# A nanobody against ribosome-binding factor A

The target is ribosome-binding factor A from Cardinium, a member of a bacterial protein family that helps the small ribosomal subunit mature.

Target sequence: MVQATHAIKIKQMAKLVQRELGILFLIETARLFGGAVISVTTVDLSSDLSLAKVYLSFSLNEEQATLLQKIDGHKSTMRRLLGKRVAGKMHKIPNLKFIIDRSVMQGARVTALIDQLEAD

Starting nanobody: EVQLVESGGGLVQAGGSLRLSCAASGSNFSRSVNRWYRQAPGKQRELVASITPDGSTFYVDSVKGRFTISRDNAENTLYLQMNSLKPEDTAVYYCWDVDLVLSPKQYWGQGTQVTVSS

The site centers on a helical stretch of the target carrying Leu26, Ile27 and Ala30, with loops at Gly35 and Leu60 alongside. Residues are numbered sequentially along each chain, not by an antibody convention.

All structures and binding outcomes here are computer predictions, not measurements. Each variant is made from, and compared with, the incumbent, the best design so far. Mutations are always in the nanobody, and the partners they touch belong to the target.

## CDR1 and CDR2 against the helix

The first variant changes Val33 to Leu and Phe58 to Asp. Val33 rests against Leu26 and Ile27, and Phe58 against Ala30 and Arg31. The result is a poorer predicted binder. Leu33 keeps only Leu26, Asp58 hardly reaches its partners, and the nanobody's Leu100 loses Ile23. Reduced nonpolar contact is a plausible cause, though either mutation could be responsible.

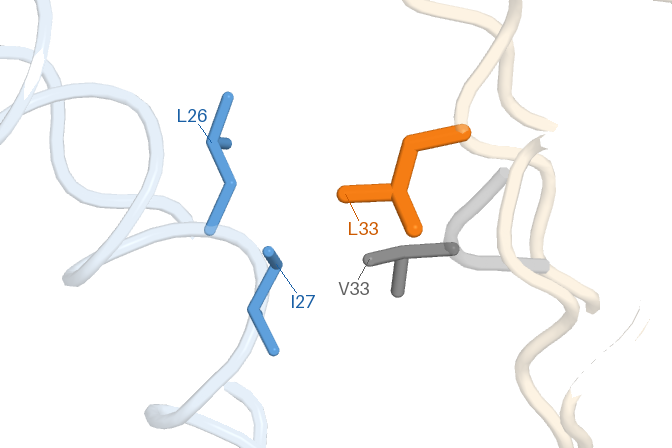
Val33 to Leu beside Leu26 and Ile27, with the old side chain gray, the new one orange and target residues blue. Throughout, dashed lines are the polar contacts of just the one model drawn; the text follows the consensus of the predictions, so the two can differ.

Val33 to Tyr is next paired with Arg35 to Met. Besides the valine's contacts, this involves the arginine's hydrogen bond to the backbone of Leu26. This variant is a far poorer predicted binder, with no reliable placement on the target. Methionine cannot donate that bond and tyrosine may crowd the helix, but the effects cannot be separated.

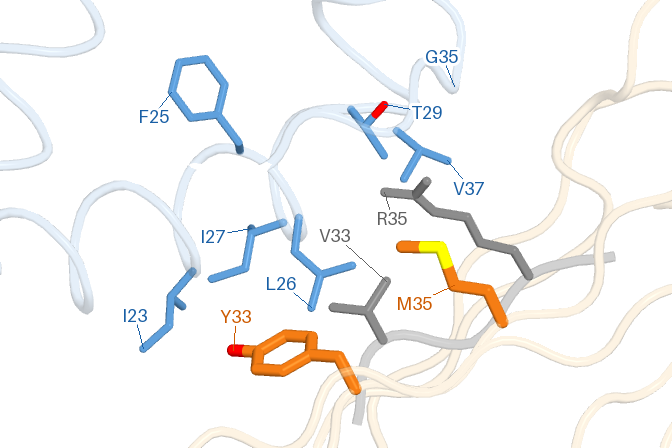
Arg35 to Met and Val33 to Tyr near Leu26, Ile27, Thr29 and Gly35.

## CDR3 along the helix

Pro104, which only grazes Leu26, becomes Leu. A better predicted binder emerges and becomes the incumbent. Leu104 lies against Gly22, Ile23 and Leu26, and the backbone of the nanobody's Val101 gains a hydrogen bond to Arg19. Because glycine has no side chain, Gly22 probably leaves a hollow that leucine can fill.

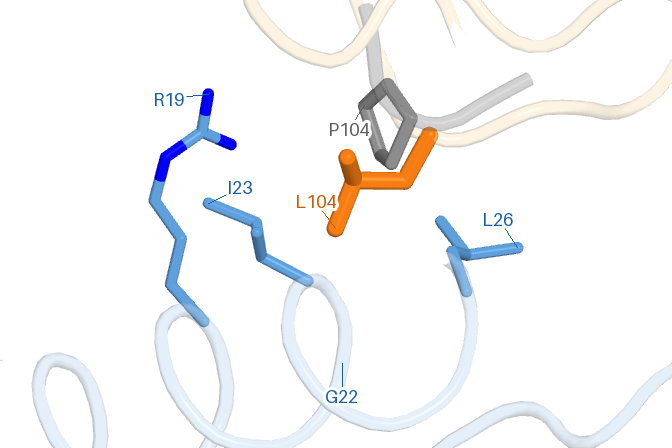
Pro104 to Leu beside Arg19, Gly22, Ile23 and Leu26.

Leu100 touches Leu26 and Ile27 and hydrogen-bonds to Arg19 through its backbone. Changing Leu100 to Tyr gives a poorer predicted binder. The ring reaches Ile23 as well, but the backbone bond disappears, and the nanobody's Gln44 loses its packing with Glu62. The larger side chain may shift the loop.

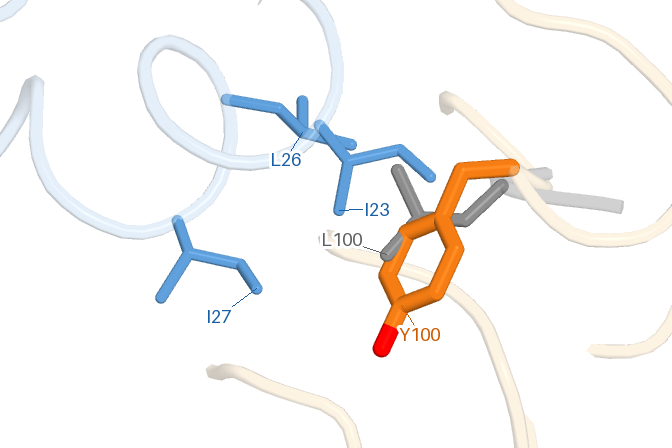
Leu100 to Tyr beside Ile23, Leu26 and Ile27.

Leu100 to Phe places a ring without a hydroxyl at the same contacts. It too is a poorer predicted binder. Phe100 touches Ile23, Leu26 and Ile27 and keeps the Arg19 bond, while the nanobody's Arg35 gains a bond to Thr29 and its Gln44 again loses packing with Glu62. Ring shape, more than polarity, seems to be the difficulty.

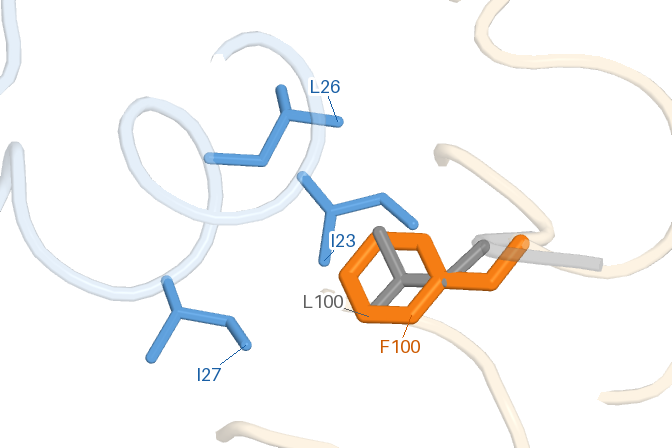
Leu100 to Phe beside Ile23, Leu26 and Ile27.

## Polar contacts around the helix

Val101 to Ser comes with Gln106 to Arg. The valine's backbone bonds to Arg19, and the glutamine touches Val37. The variant is neither a better nor a poorer predicted binder, and the incumbent stays. Ser101 only brushes Arg19, while Arg106 contacts Leu26 and Val37 and hydrogen-bonds to Ser39 and the backbone of Ile38. Gains and losses may cancel.

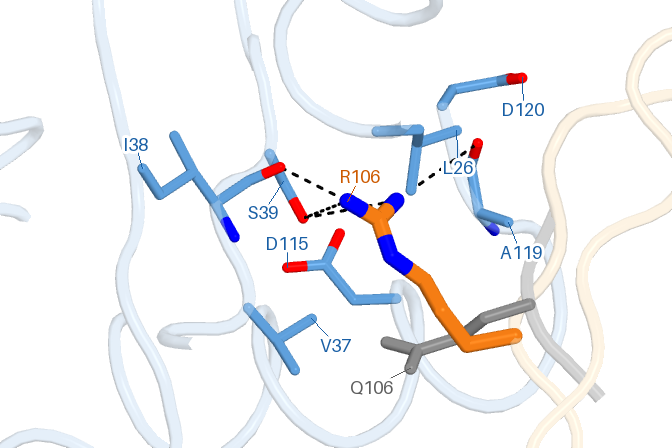
Gln106 to Arg near Leu26, Val37, Ile38 and Ser39.

Arg35 to Gln alters only the residue that bonds to the backbone of Leu26. This makes a far poorer predicted binder. Gln35 just skims Thr29 and Ala30, and the nanobody's Gln44 and Leu104 lose packing with Glu62 and Gly22, respectively. Arginine's long, charged donor appears to anchor the pose, which would also fit the earlier methionine result.

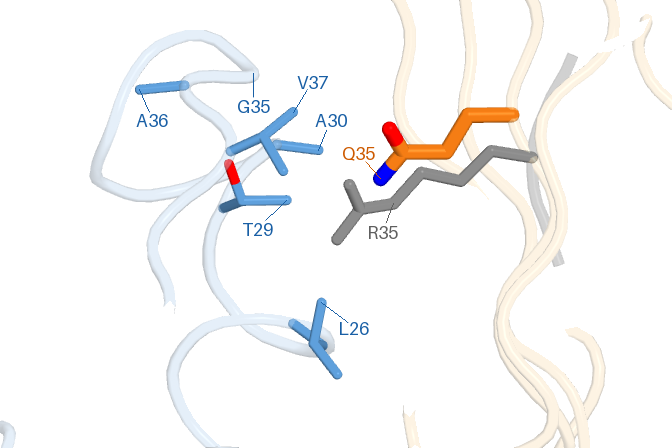
Arg35 to Gln near Leu26, Thr29, Ala30 and Gly35.

Val101, with its backbone bond to Arg19, is then changed to Gly. The variant is a better predicted binder and takes over as incumbent. Gly101 has only faint contact with Arg19, so contacts do not explain the gain. Glycine may let the loop turn with less strain.

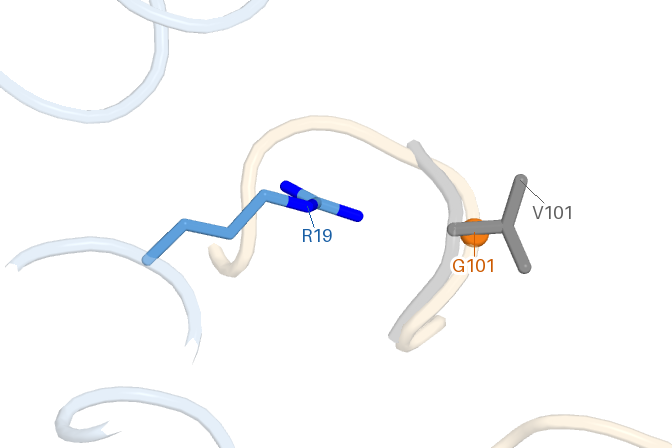
Val101 to Gly near Arg19, with the old binder overlaid on the new pose.

Leu102 also meets Arg19 through a backbone hydrogen bond. Leu102 to Gln yields a comparable predicted binder and is not kept. The bond survives, as suits a contact made by the main chain.

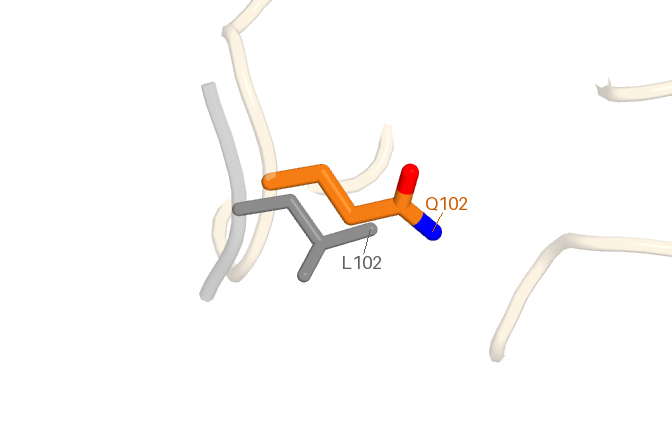
Leu102 to Gln, with no target residue close enough to draw.

Leu102 to Arg puts a positive charge on that same bonding residue. Again the variant is an equivalent predicted binder, and leucine stays. The bond persists, suggesting that the side chain points away from the target.

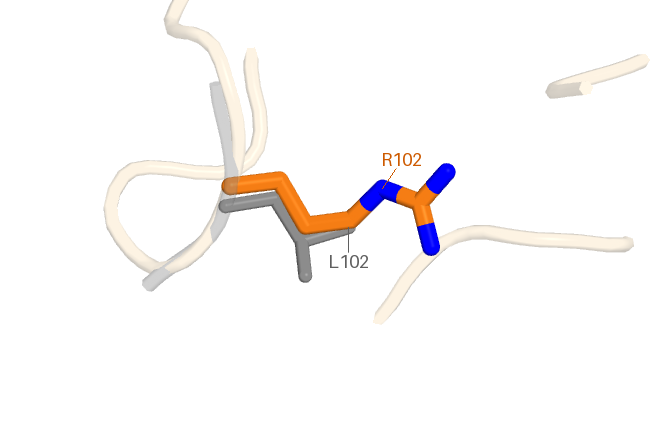
Leu102 to Arg, with no target residue near enough to show.

## The surface around Ile27 and Ala30

Val33 to Ile, beside Leu26 and Ile27, is combined with Ser50 to Leu, where serine scarcely meets Ala30. Together they make a poorer predicted binder. Ile33 keeps both partners and Leu50 settles against Ala30, but the nanobody's Thr52, Trp96 and Leu100 lose Ile27, Val37 and Leu26, respectively. The combined bulk may hold the surfaces apart.

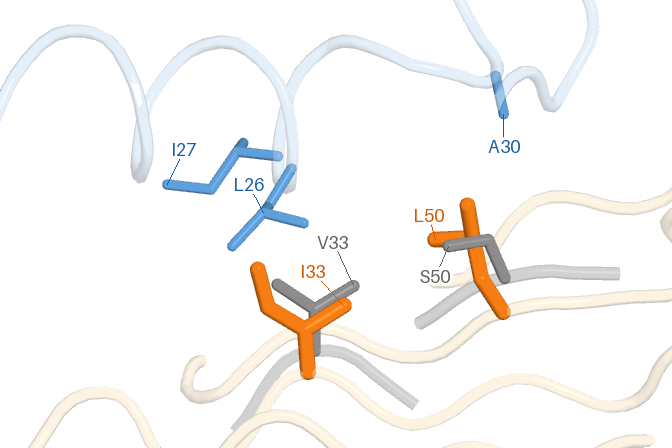
Val33 to Ile and Ser50 to Leu beside Leu26, Ile27 and Ala30.

## The tip of CDR3

Ser103, which has no consistent partner, is changed to Ala. The outcome is a similar predicted binder, so the incumbent stands. Alanine finds no lasting contact either, and the hydroxyl seems dispensable.

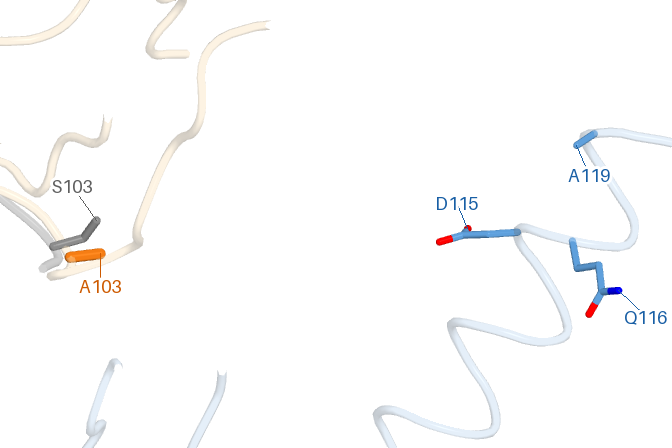
Ser103 to Ala, with Asp115, Gln116 and Ala119 nearby.

Ser103 to Pro stiffens the same uninvolved position. This is an equally good predicted binder and is not adopted. Pro103 grazes Arg19 and the nanobody's Leu100 loses Leu26, but the loop appears to tolerate the constraint.

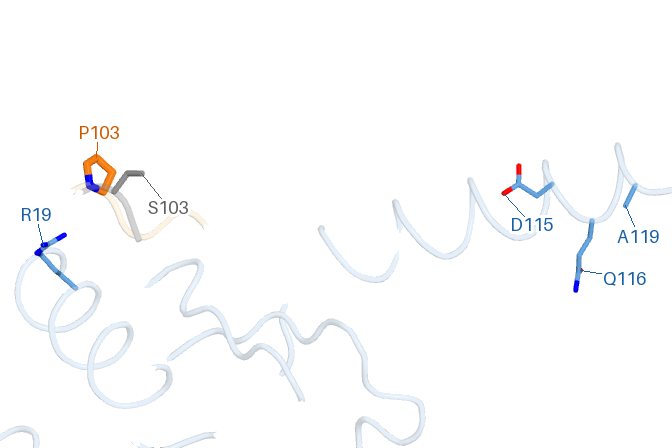
Ser103 to Pro near Arg19, Asp115, Gln116 and Ala119.

Leu100 now touches Ile23, Leu26 and Ile27 while bonding to Arg19. Shortening Leu100 to Val produces a poorer predicted binder. The backbone bond and the Ile23 contact remain, but valine is apparently too short to reach the other two partners.

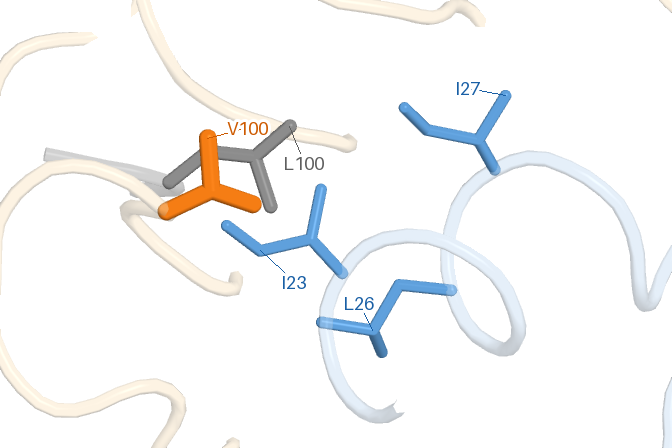
Leu100 to Val beside Ile23, Leu26 and Ile27.

## The two ends of the helical patch

Phe58 to Val, at the contact with Ala30 and Arg31, accompanies Lys105 to Glu, at a position with no regular partner. This better predicted binder becomes the incumbent, and both mutations carry forward. Val58 retains both partners, and Glu105 stays clear of the target. A more compact fit or the added negative charge could help, but neither is tested alone.

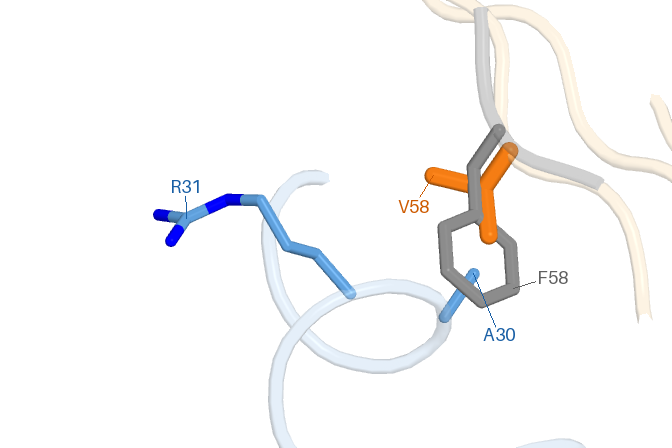
Phe58 to Val beside Ala30 and Arg31.

Leu102 to Asp is joined by Leu104 to Ser. The former leucine bonds to Arg19 by its backbone, and the latter covers Arg19, Gly22, Ile23 and Leu26. The pair makes a far poorer predicted binder. Asp102 disengages, and Ser104 only brushes Ile23 and Leu26. The nanobody's Val33 loses Leu26, its Gln106 loses Val37, and its Leu100 loses the Arg19 bond. Uncovering the nonpolar patch is a likely cause, although aspartate may contribute.

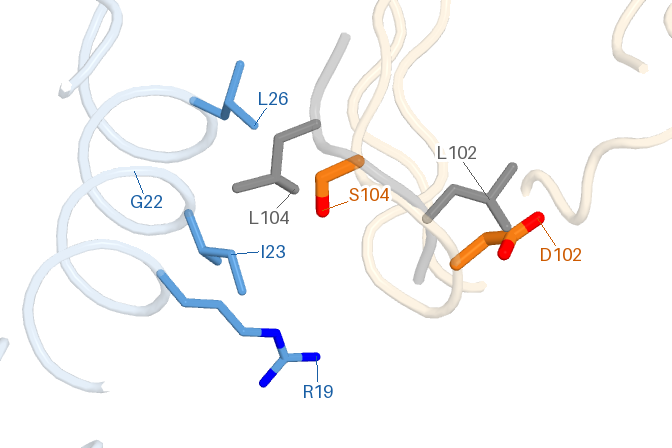
Leu104 to Ser and Leu102 to Asp near Arg19, Gly22, Ile23 and Leu26.

Val33 to Tyr returns, at the contact with Leu26 and Ile27, now with Leu104 to Glu on the patch around Gly22. It is a poorer predicted binder. Glu104 forms a salt bridge with Arg19 and keeps Ile23 but gives up Gly22 and Leu26, while Tyr33 keeps only Ile27. Elsewhere in the nanobody, Thr52 and Val58 lose their helix contacts as Leu47 gains Gly34 and Gln106 gains Leu26. The salt bridge apparently cannot repay the disturbed packing.

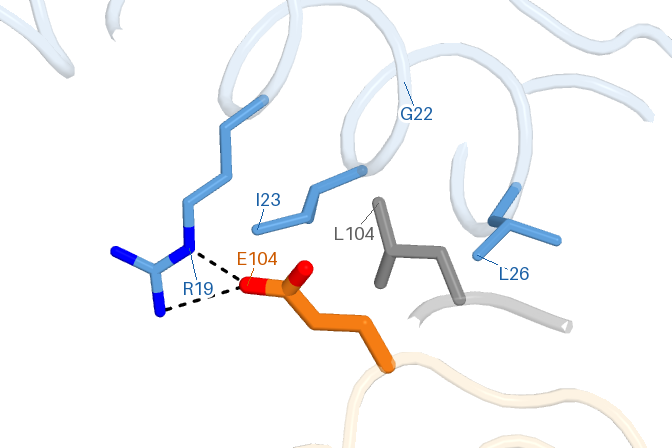
Leu104 to Glu beside Arg19, Gly22, Ile23 and Leu26.

Leu100 to Phe is retried in the current incumbent, where leucine touches Ile23, Leu26 and Ile27 and bonds to Arg19. Once more it gives a poorer predicted binder. All these contacts persist, so they do not explain the loss; a flat ring may simply fit less snugly.

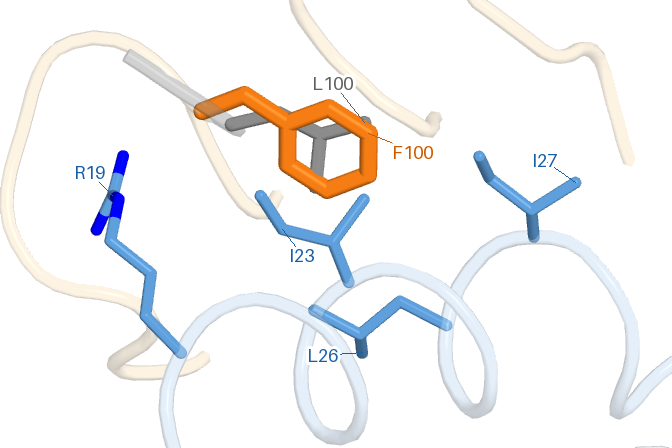
Leu100 to Phe beside Arg19, Ile23, Leu26 and Ile27.

## The whole interface

The best design carries Phe58 to Val, Val101 to Gly, Pro104 to Leu and Lys105 to Glu. It is a far better predicted binder than the starting nanobody, and its interface is modelled with confidence.

Final nanobody: EVQLVESGGGLVQAGGSLRLSCAASGSNFSRSVNRWYRQAPGKQRELVASITPDGSTVYVDSVKGRFTISRDNAENTLYLQMNSLKPEDTAVYYCWDVDLGLSLEQYWGQGTQVTVSS

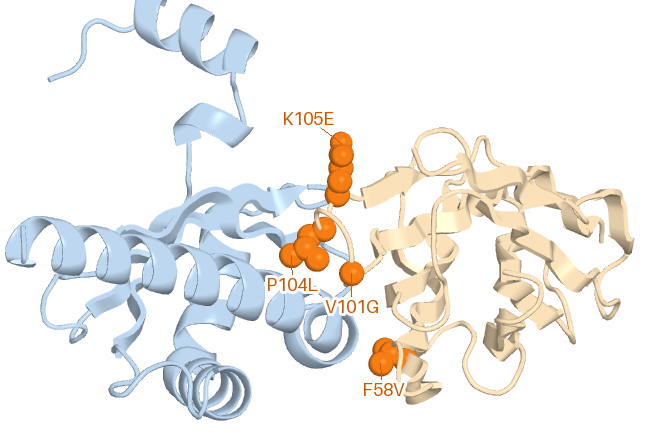
The final complex, with the target pale blue, the nanobody pale orange and side chains that differ from the start as orange spheres.

The predictions favor close aliphatic cover of the target's Gly22, Ile23, Leu26 and Ile27, supplied by leucines at nanobody positions 100 and 104, with valines at 33 and 98. They also favor Arg35, which in the final design bonds to the target backbone at Leu26 and Ala36. The target's Arg19 is held by the backbone at positions 100 and 102, and glycine is preferred between them.

Valine suffices at position 58, against Ala30 and Arg31, while positions 102 and 103 accept varied side chains. The nanobody's Tyr37, Leu47, Trp96 and Trp108, never varied, cover the surface around the target's Gly35, Val37 and Leu60.

The predictions argue against replacing Arg35 and against a ring or a shorter side chain at position 100. Less directly, since the evidence comes from paired mutations, they discourage extra bulk at 33 and 50 and polar residues at 104.